Editing a nanobody against a plant prolyl isomerase

The target is a peptidyl-prolyl cis-trans isomerase from a flowering plant.

Target sequence: MCRIHFTESKLRISVRQGSTIEGLQEFSDQVKKMSNPKVFLDILIGKMKAGRVVMELFADITPKTVENFRALCTGEKGIGISGKPLHYKGSAFHRIIPSFMCQGGDFTNGNGTGGESIYGAKFADENFRVKHTGPGVLSMANAGPNTNGSQFFICTEKTTWLDGKHVVFGKVVDGYSVVKEMEKVGSGSGKTSATVVIEDCGQITEN

Starting nanobody, numbered sequentially along the chain: QVQLQESGGGLVQPGGSLRLSCAASGTIISRIAIGWYRQAPGKERELVASINPYGRIYYAESVEGRFTISRDNVKNTLYLQMNSLKPEDTAMYYCRDIMAFSWGQGTQVTVSS

Here is the predicted structure of the unmutated complex.
């Protein structure tokens, strides 16, 4: 078996059965996934601290979309064109539909009509390579093709009809139970029975 | 390009019935989560009824039991059957993909004696 296992050894490609080349590709894919940024949202439901949602952002697949979301979590870009901070901190999940998704990220208007990207008001759909496969999928809300701003949603169900229309760029990797608590205060119309707010957010840095 | 055209509104007496239609082009009705919204004068738009590709249906509490959403996949058309109409059902009615932002012209429903 000519699989390559990297801890301290040099990379070597040998002409053998095709499994050596496949093994190198699998290793390269794992390294890229290990470098994907992680971000957190600390959720307040009404007056109660509901906990932390941690998300992996697929920088290896949608780097431009990921960089927008990551920077809006840290607030590092300062003030946007709207005159408001480019920052999710303090913004609401304004539309929560049980057995579908939780939507937020409108830090300019708070009601689904606003938001702004770090690149300007809107930016293009980067690609549709990742599908809406189930709960915990993180995807961009929009108003039609190439209208990504800052609004996003976290799926609570498989939503395959959104494939090819909304850019998937990450997934929840910890704290999905918090998303389930958010879902409980939603409704069929999306109106929430208690406020759902991002009390704090940022990037998780690992040593 | 996606186009949704509402029709079927009009003037009706309390207790009467209307059927609204939404003809679609550039999209397939059975492949989207689509619904009927309404906006009364001076009020915010509200979702009245919706149906998703899995057949899950939502009704606002104010219309449940009186309104029925349906779709005809051959005609690519969404319907809202409105029975037992009340004056408070008076509004401009719109159909649209519930994930979209844009609004069409709508169709006016007026319930008065």
């Amino acid at each position: 078996m000519c699989r390559i296992h990297f801890t301290e050894s040099k990379l070597r490609i040998s002409v053998r059965q095709g499994s050596t080349i496949e093994g190198l590709q699998e290793f390269s894919d794992q390294v890229k996934k290990m470098s994907n940024p992680k971000v957190f949202l600390d959720i307040l439901i009404g007056k109660m601290k509901a906990g932390r949602v941690v998300m992996e952002l697929f920088a290896d697949i949608t780097p431009k979309t990921v960089e927008n979301f990551r920077a809006l979590c840290t607030g590092e870009k300062g003030i946007g064109i709207s005159g408001k901070p480019l920052h999710y901190k303090g913004s609401a999940f304004h539309r929560i539909i049980p057995s579908f998704m939780c939507q937020g990220g409108d830090f300019t208007n708070g009601n689904g009509t606003g938001g702004e990207s770090i690149y300007g008001a809107k930016f293009a759909d980067e690609n549709f390579r990742v599908k809406h496969t189930g709960p915990g999928v993180l995807s961009m809300a929009n108003a039609g093709p190439n209208t990504n701003g800052s609004q996003f949603f976290i799926c609570t169900e498989k939503t395959t009809w959104l494939d090819g229309k909304h850019v998937v760029f990450g997934k929840v990797v910890d704290g999905y139970s918090v998303v389930k608590e958010m879902e409980k205060v939603g409704s069929g119309s999306g109106k929430t029975s208690a406020t759902v707010v991002i009390e704090d957010c940022g990037q998780i840095t690992e040593n | 390009q996606v186009q949704l055209q509402e029709s079927g509104g009009g003037l009706v007496q309390p207790g009467g019935s209307l059927r609204l239609s939404c003809a679609a082009s550039g999209t397939i009705i059975s492949r989207i989560a689509i619904g009927w919204y309404r906006q009364a004068p001076g009020k915010e738009r509200e979702l009245v009824a919706s149906i998703n590709p899995y057949g899950r249906i939502y009704y606002a509490e104010s219309v449940e039991g009186r309104f029925t959403i349906s779709r005809d996949n051959v005609k690519n058309t969404l319907y809202l059957q409105m029975n037992s109409l009340k004056p408070e059902d008076t509004a401009m009615y719109y159909c649209r993909d519930i994930m979209a932002f844009s609004w069409g012209q709508g169709t006016q429903v007026t319930v008065s004696s």

Every structure and outcome here comes from a computer model, and no binding was measured.

Trial 1. What does F101L do to the starting design, our first running best? The binder's F101, in CDR3, rests against target A143.

Prediction: The modelled interface is essentially unchanged. Leucine also reaches A143, so this contact seems not to need an aromatic ring. F101 stays.

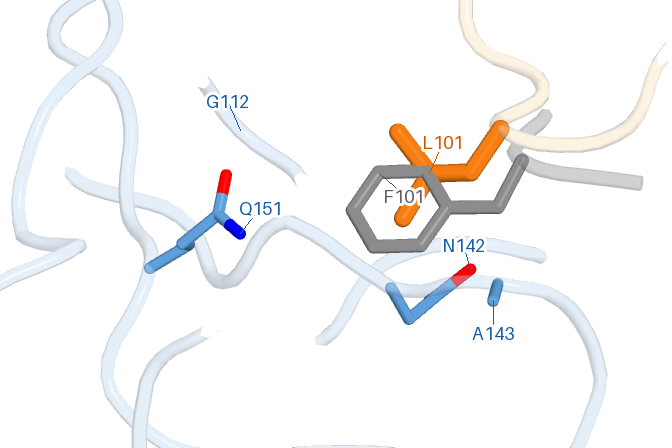
F101L near target N142 and A143, with the old side chain gray, the new one orange and target residues blue. Throughout, dashed lines are the polar contacts of just the one model drawn; some don't hold up in repeat predictions, and the text doesn't count them.

Trial 2. The binder's M99, also in CDR3, lies against target F100 and F153. How does M99I fare?

Prediction: Binding is predicted to weaken greatly, and the model cannot place the nanobody reliably. Isoleucine branches next to the backbone and may not fit where flexible methionine does. M99 stays.

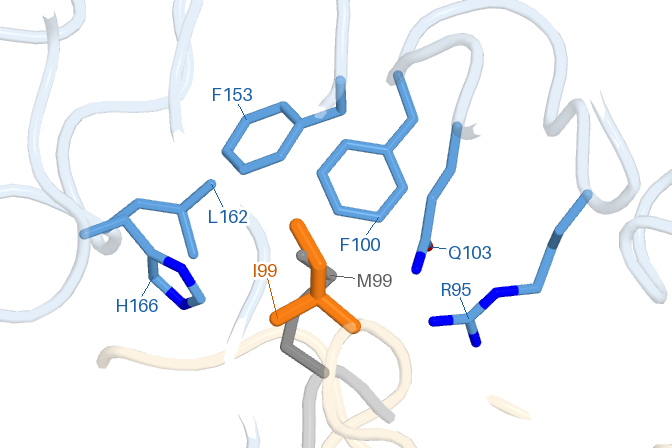
M99I with target F100 and F153.

Trial 3. In CDR2, the binder's Y58 covers target loop residues G188 and S189. What follows from Y58S?

Prediction: The modelled interface improves. Serine only grazes G188, and the binder's R56 loses a hydrogen bond to the backbone of target S99, so the contacts do not explain the gain. Y58S enters the running best.

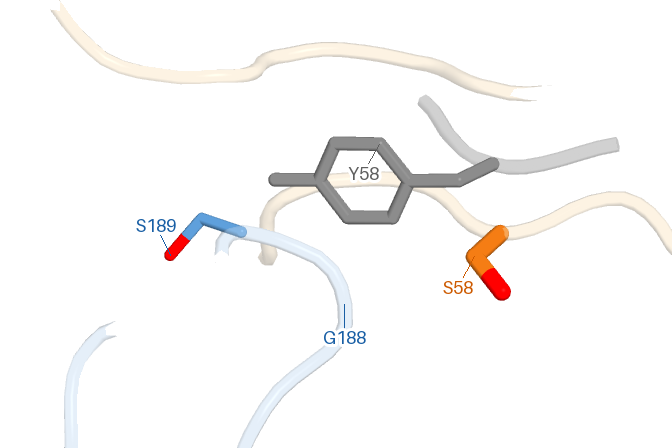
Y58S with target G188 and S189.

Trial 4. The binder's R56, in CDR2, touches target S99 and forms a salt bridge with target E157. What is the effect of R56K?

Prediction: The predicted effect is negative. Lysine keeps the charge but only brushes target P98, S99 and E157. Arginine's longer reach and broad guanidinium group probably matter for the salt bridge. R56 stays.

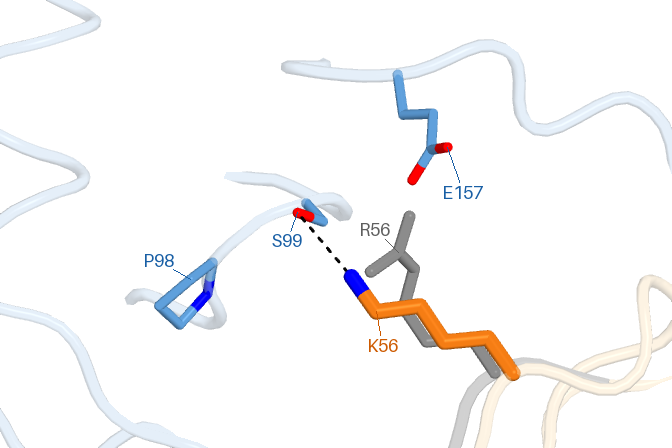
R56K with target P98, S99 and E157.

Trial 5. What if R56L puts a hydrophobic side chain at that same site by target S99 and E157?

Prediction: This variant is much less likely to bind, by the model, and has no dependable placement. Leucine cannot pair with the acidic E157, a likely cause. The edit is dropped.

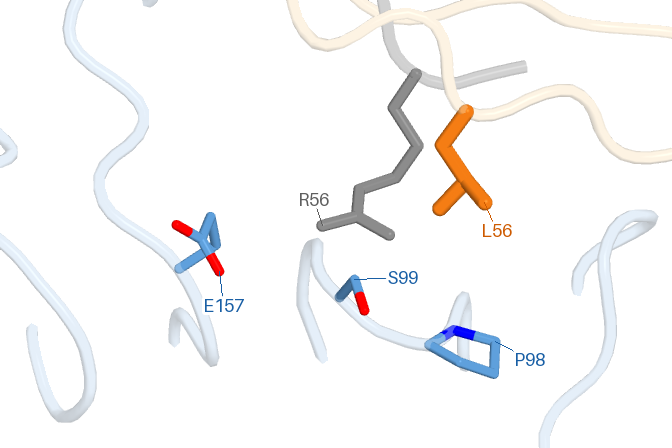
R56L with target P98, S99 and E157.

Trial 6. The binder's I98, in CDR3, contacts target F100 and hydrogen-bonds through its backbone to target R95. How does I98L compare?

Prediction: The modelled interface deteriorates sharply, leaving the binding geometry uncertain. The two residues are isomers, so shape is the likely issue: isoleucine's branching may suit F100 or help position the backbone toward R95. I98 stays.

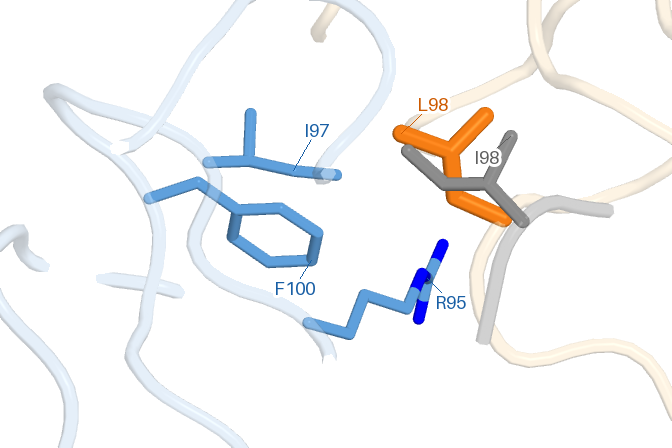
I98L with target R95, I97 and F100.

Trial 7. Back at the binder's salt bridge with target E157, what does R56H do?

Prediction: The predicted effect is strongly negative, with no trustworthy complex. Histidine is shorter and mostly uncharged at neutral pH, so it probably cannot sustain the pairing. R56 remains.

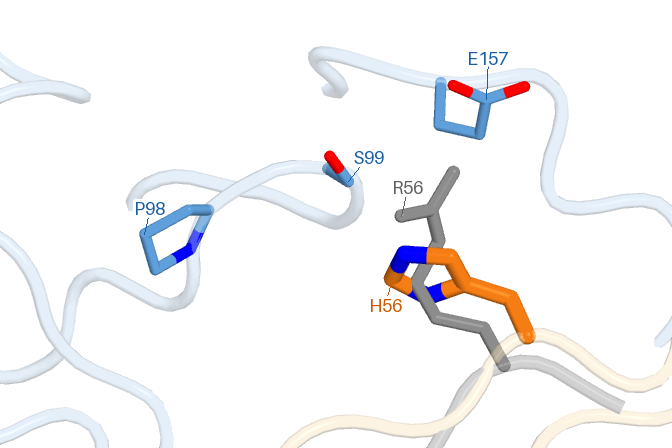
R56H with target P98, S99 and E157.

Trial 8. The binder's P53, in CDR2, sits against W161 on a target helix. What comes of P53N?

Prediction: The edit is predicted to weaken binding severely, and the model finds no convincing fit. Proline offers tryptophan a nonpolar ring and restrains the loop, and asparagine may fail on both counts. P53 stays.

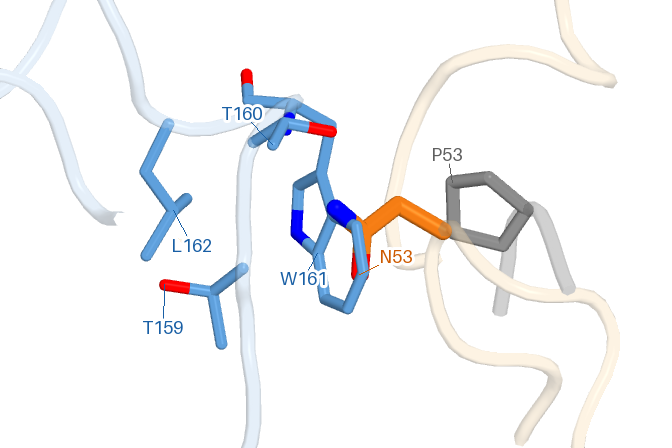
P53N laid onto the earlier design's pose, with target T160, W161 and L162.

Trial 9. In the running best, the binder's M99 touches target L162 and H166 as well as F100 and F153. What about M99L?

Prediction: By the model, binding becomes far less likely, and the docking is unresolved. With both leucine and isoleucine faring badly, this pocket seems to need a long, unbranched chain as well as hydrophobicity. The edit is discarded.

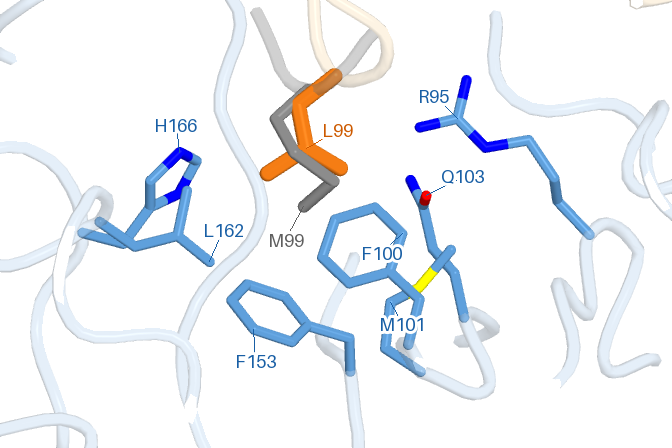
M99L with target F100, F153, L162 and H166.

Trial 10. The binder's Y54, in CDR2, lies against target E157 and W161 and hydrogen-bonds to target T160 and the K158 backbone. How does Y54D fare?

Prediction: The modelled interface deteriorates badly, and no clear arrangement emerges. Aspartate removes the ring and brings a negative charge near E157, and either could be responsible. Y54 stays.

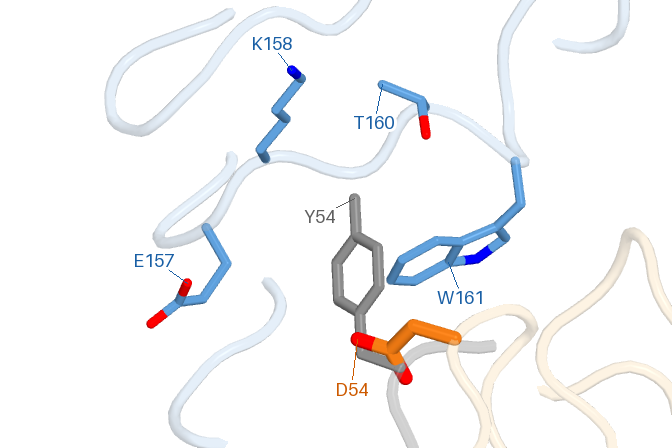
Y54D with target E157, K158, T160 and W161.

Trial 11. What happens when R56G removes the binder side chain that meets target S99 and E157?

Prediction: Predicted binding weakens drastically, and the nanobody's position is in doubt. Glycine forfeits the salt bridge and may loosen the loop. R56 is kept, with lysine, the one replacement that is reliably positive in charge, having cost the least.

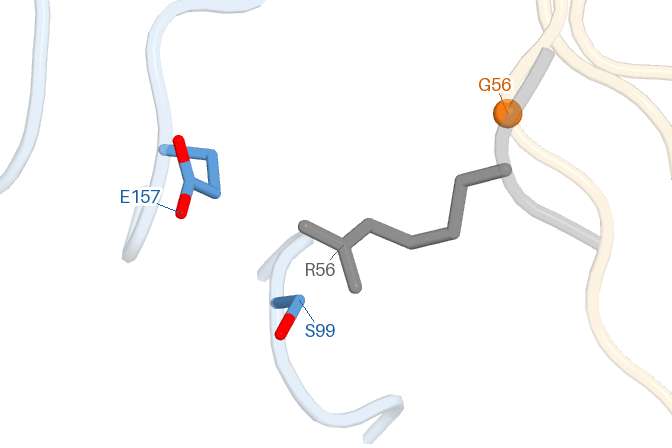
R56G with target S99 and E157.

Trial 12. The binder's R31, in CDR1, makes only glancing contact with target W161. What does R31W bring?

Prediction: The predicted effect is heavily negative, and the model settles on no credible complex. So faint a contact does not explain this, though tryptophan might disturb the loop's shape. R31 stays.

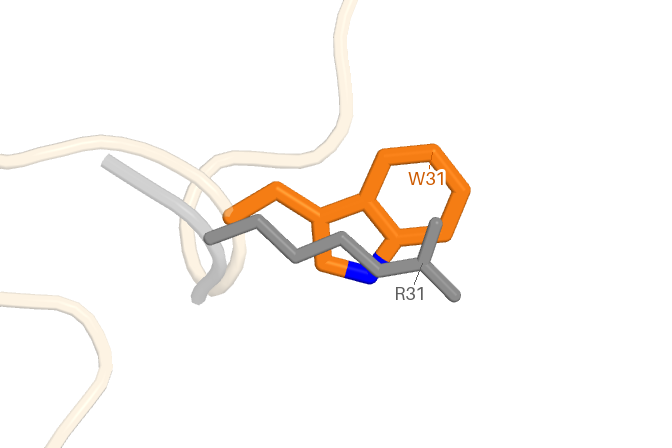
R31W, with no target residue close enough to be drawn.

Trial 13. The binder's A33, also in CDR1, presents its methyl group to target W161. What is the result of A33Y?

Prediction: The edit is predicted to strengthen binding. Tyrosine contacts both W161 and target F100, plausibly filling space between these aromatic residues. Nearby, the binder's I98 shifts from target F100 to I97, its N52 leaves target W161, and its M99 leaves target H166. A33Y joins Y58S in the running best.

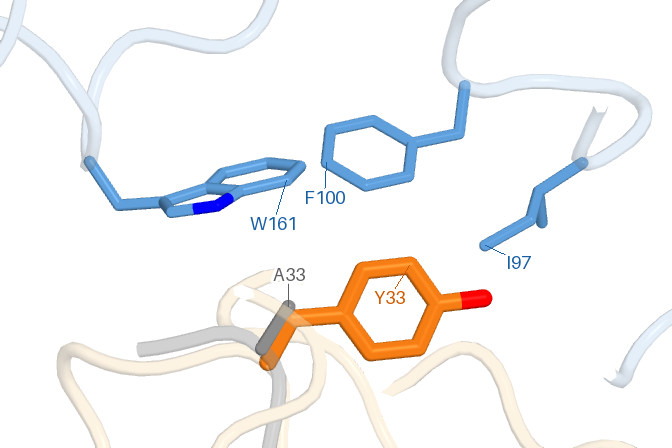
A33Y with target I97, F100 and W161.

Trial 14. The binder's Y54 still touches target W161 and hydrogen-bonds to T160 and the K158 backbone. How does Y54K compare?

Prediction: The variant is less likely to bind, by the model. Lysine keeps contact with W161 and gains a salt bridge with target E157, while the binder's I98 returns to target F100, but both hydrogen bonds disappear. Positive charge seems better tolerated here than negative, yet apparently does not make up for tyrosine's ring and hydrogen bonds. Y54 remains.

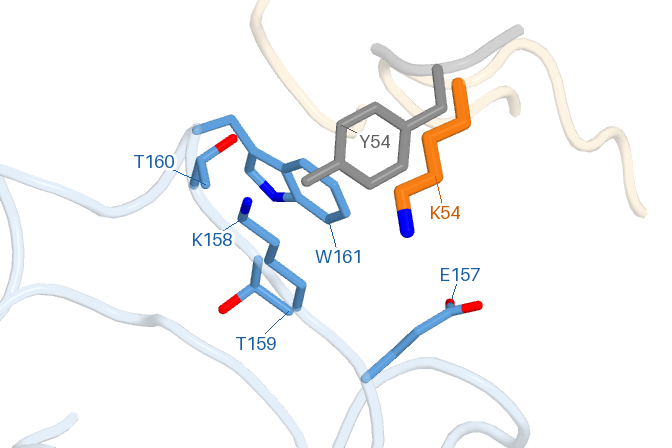
Y54K with target E157, K158, T160 and W161.

Trial 15. What does P53S do where the binder's proline meets target W161?

Prediction: Modelled binding weakens greatly, with no well-defined placement. Serine, like asparagine, is polar and frees the backbone, which again suggests that proline's rigidity or nonpolar ring matters. P53 is retained.

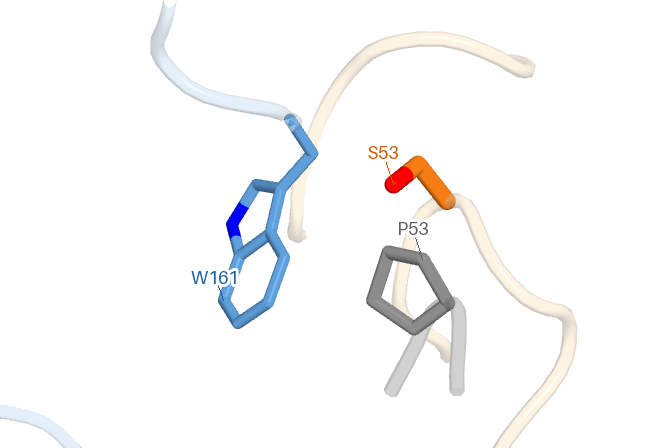
P53S with target W161.

Trial 16. The binder's S58 now has no consistent contact with the target. What is the effect of S58W?

Prediction: The modelled interface improves greatly. Tryptophan lies against target G188 and S189, while the binder's I98 moves from target I97 back to F100 and its L47 loses contact with S189. The broad indole may suit the backbone left exposed by glycine. Tyrosine touched the same residues yet did worse than serine, before A33Y was present, so size alone is no explanation. S58W is kept.

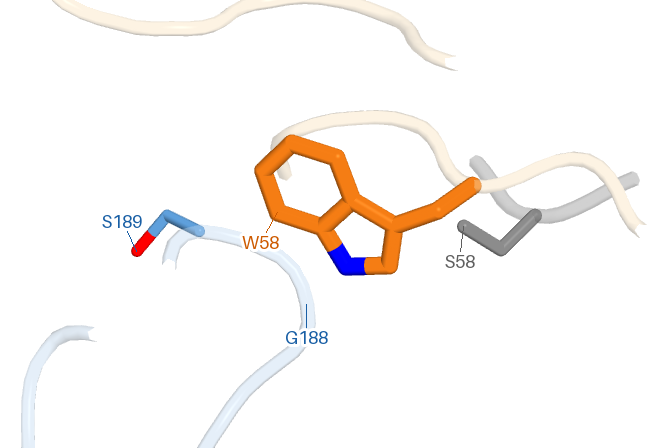
S58W with target G188 and S189.

The best design overall carries A33Y and Y58W relative to the start. It is far more likely to bind, by the model, and its interface is predicted with confidence.

Final sequence: QVQLQESGGGLVQPGGSLRLSCAASGTIISRIYIGWYRQAPGKERELVASINPYGRIWYAESVEGRFTISRDNVKNTLYLQMNSLKPEDTAMYYCRDIMAFSWGQGTQVTVSS

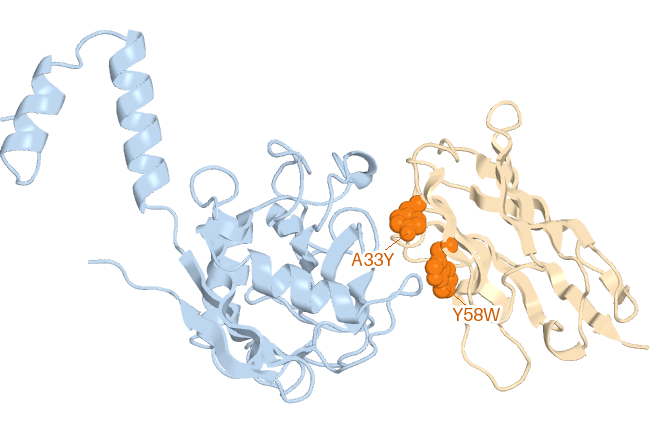
The final complex, with the target pale blue, the binder pale orange and the side chains that differ from the start as orange spheres.

What does this target want from a binder? The predictions favor close-fitting nonpolar and aromatic side chains around target F100, F153 and W161. On the binder, that means tyrosine at 33, proline at 53, isoleucine at 98 and unbranched methionine at 99. They also favor tyrosine at 54, hydrogen-bonded to the target's K158 backbone, arginine at 56, paired with target E157, and tryptophan at 58, against target G188 and S189. Binder position 101 accepts phenylalanine or leucine beside target A143.

The predictions argue against polar replacements for the binder's P53, charged residues at 54 (aspartate especially), tryptophan at 31 and all the replacements tried for R56. Swaps that look conservative, such as I98L, M99I and M99L, are also best avoided, because this surface appears to select for shape as well as chemistry.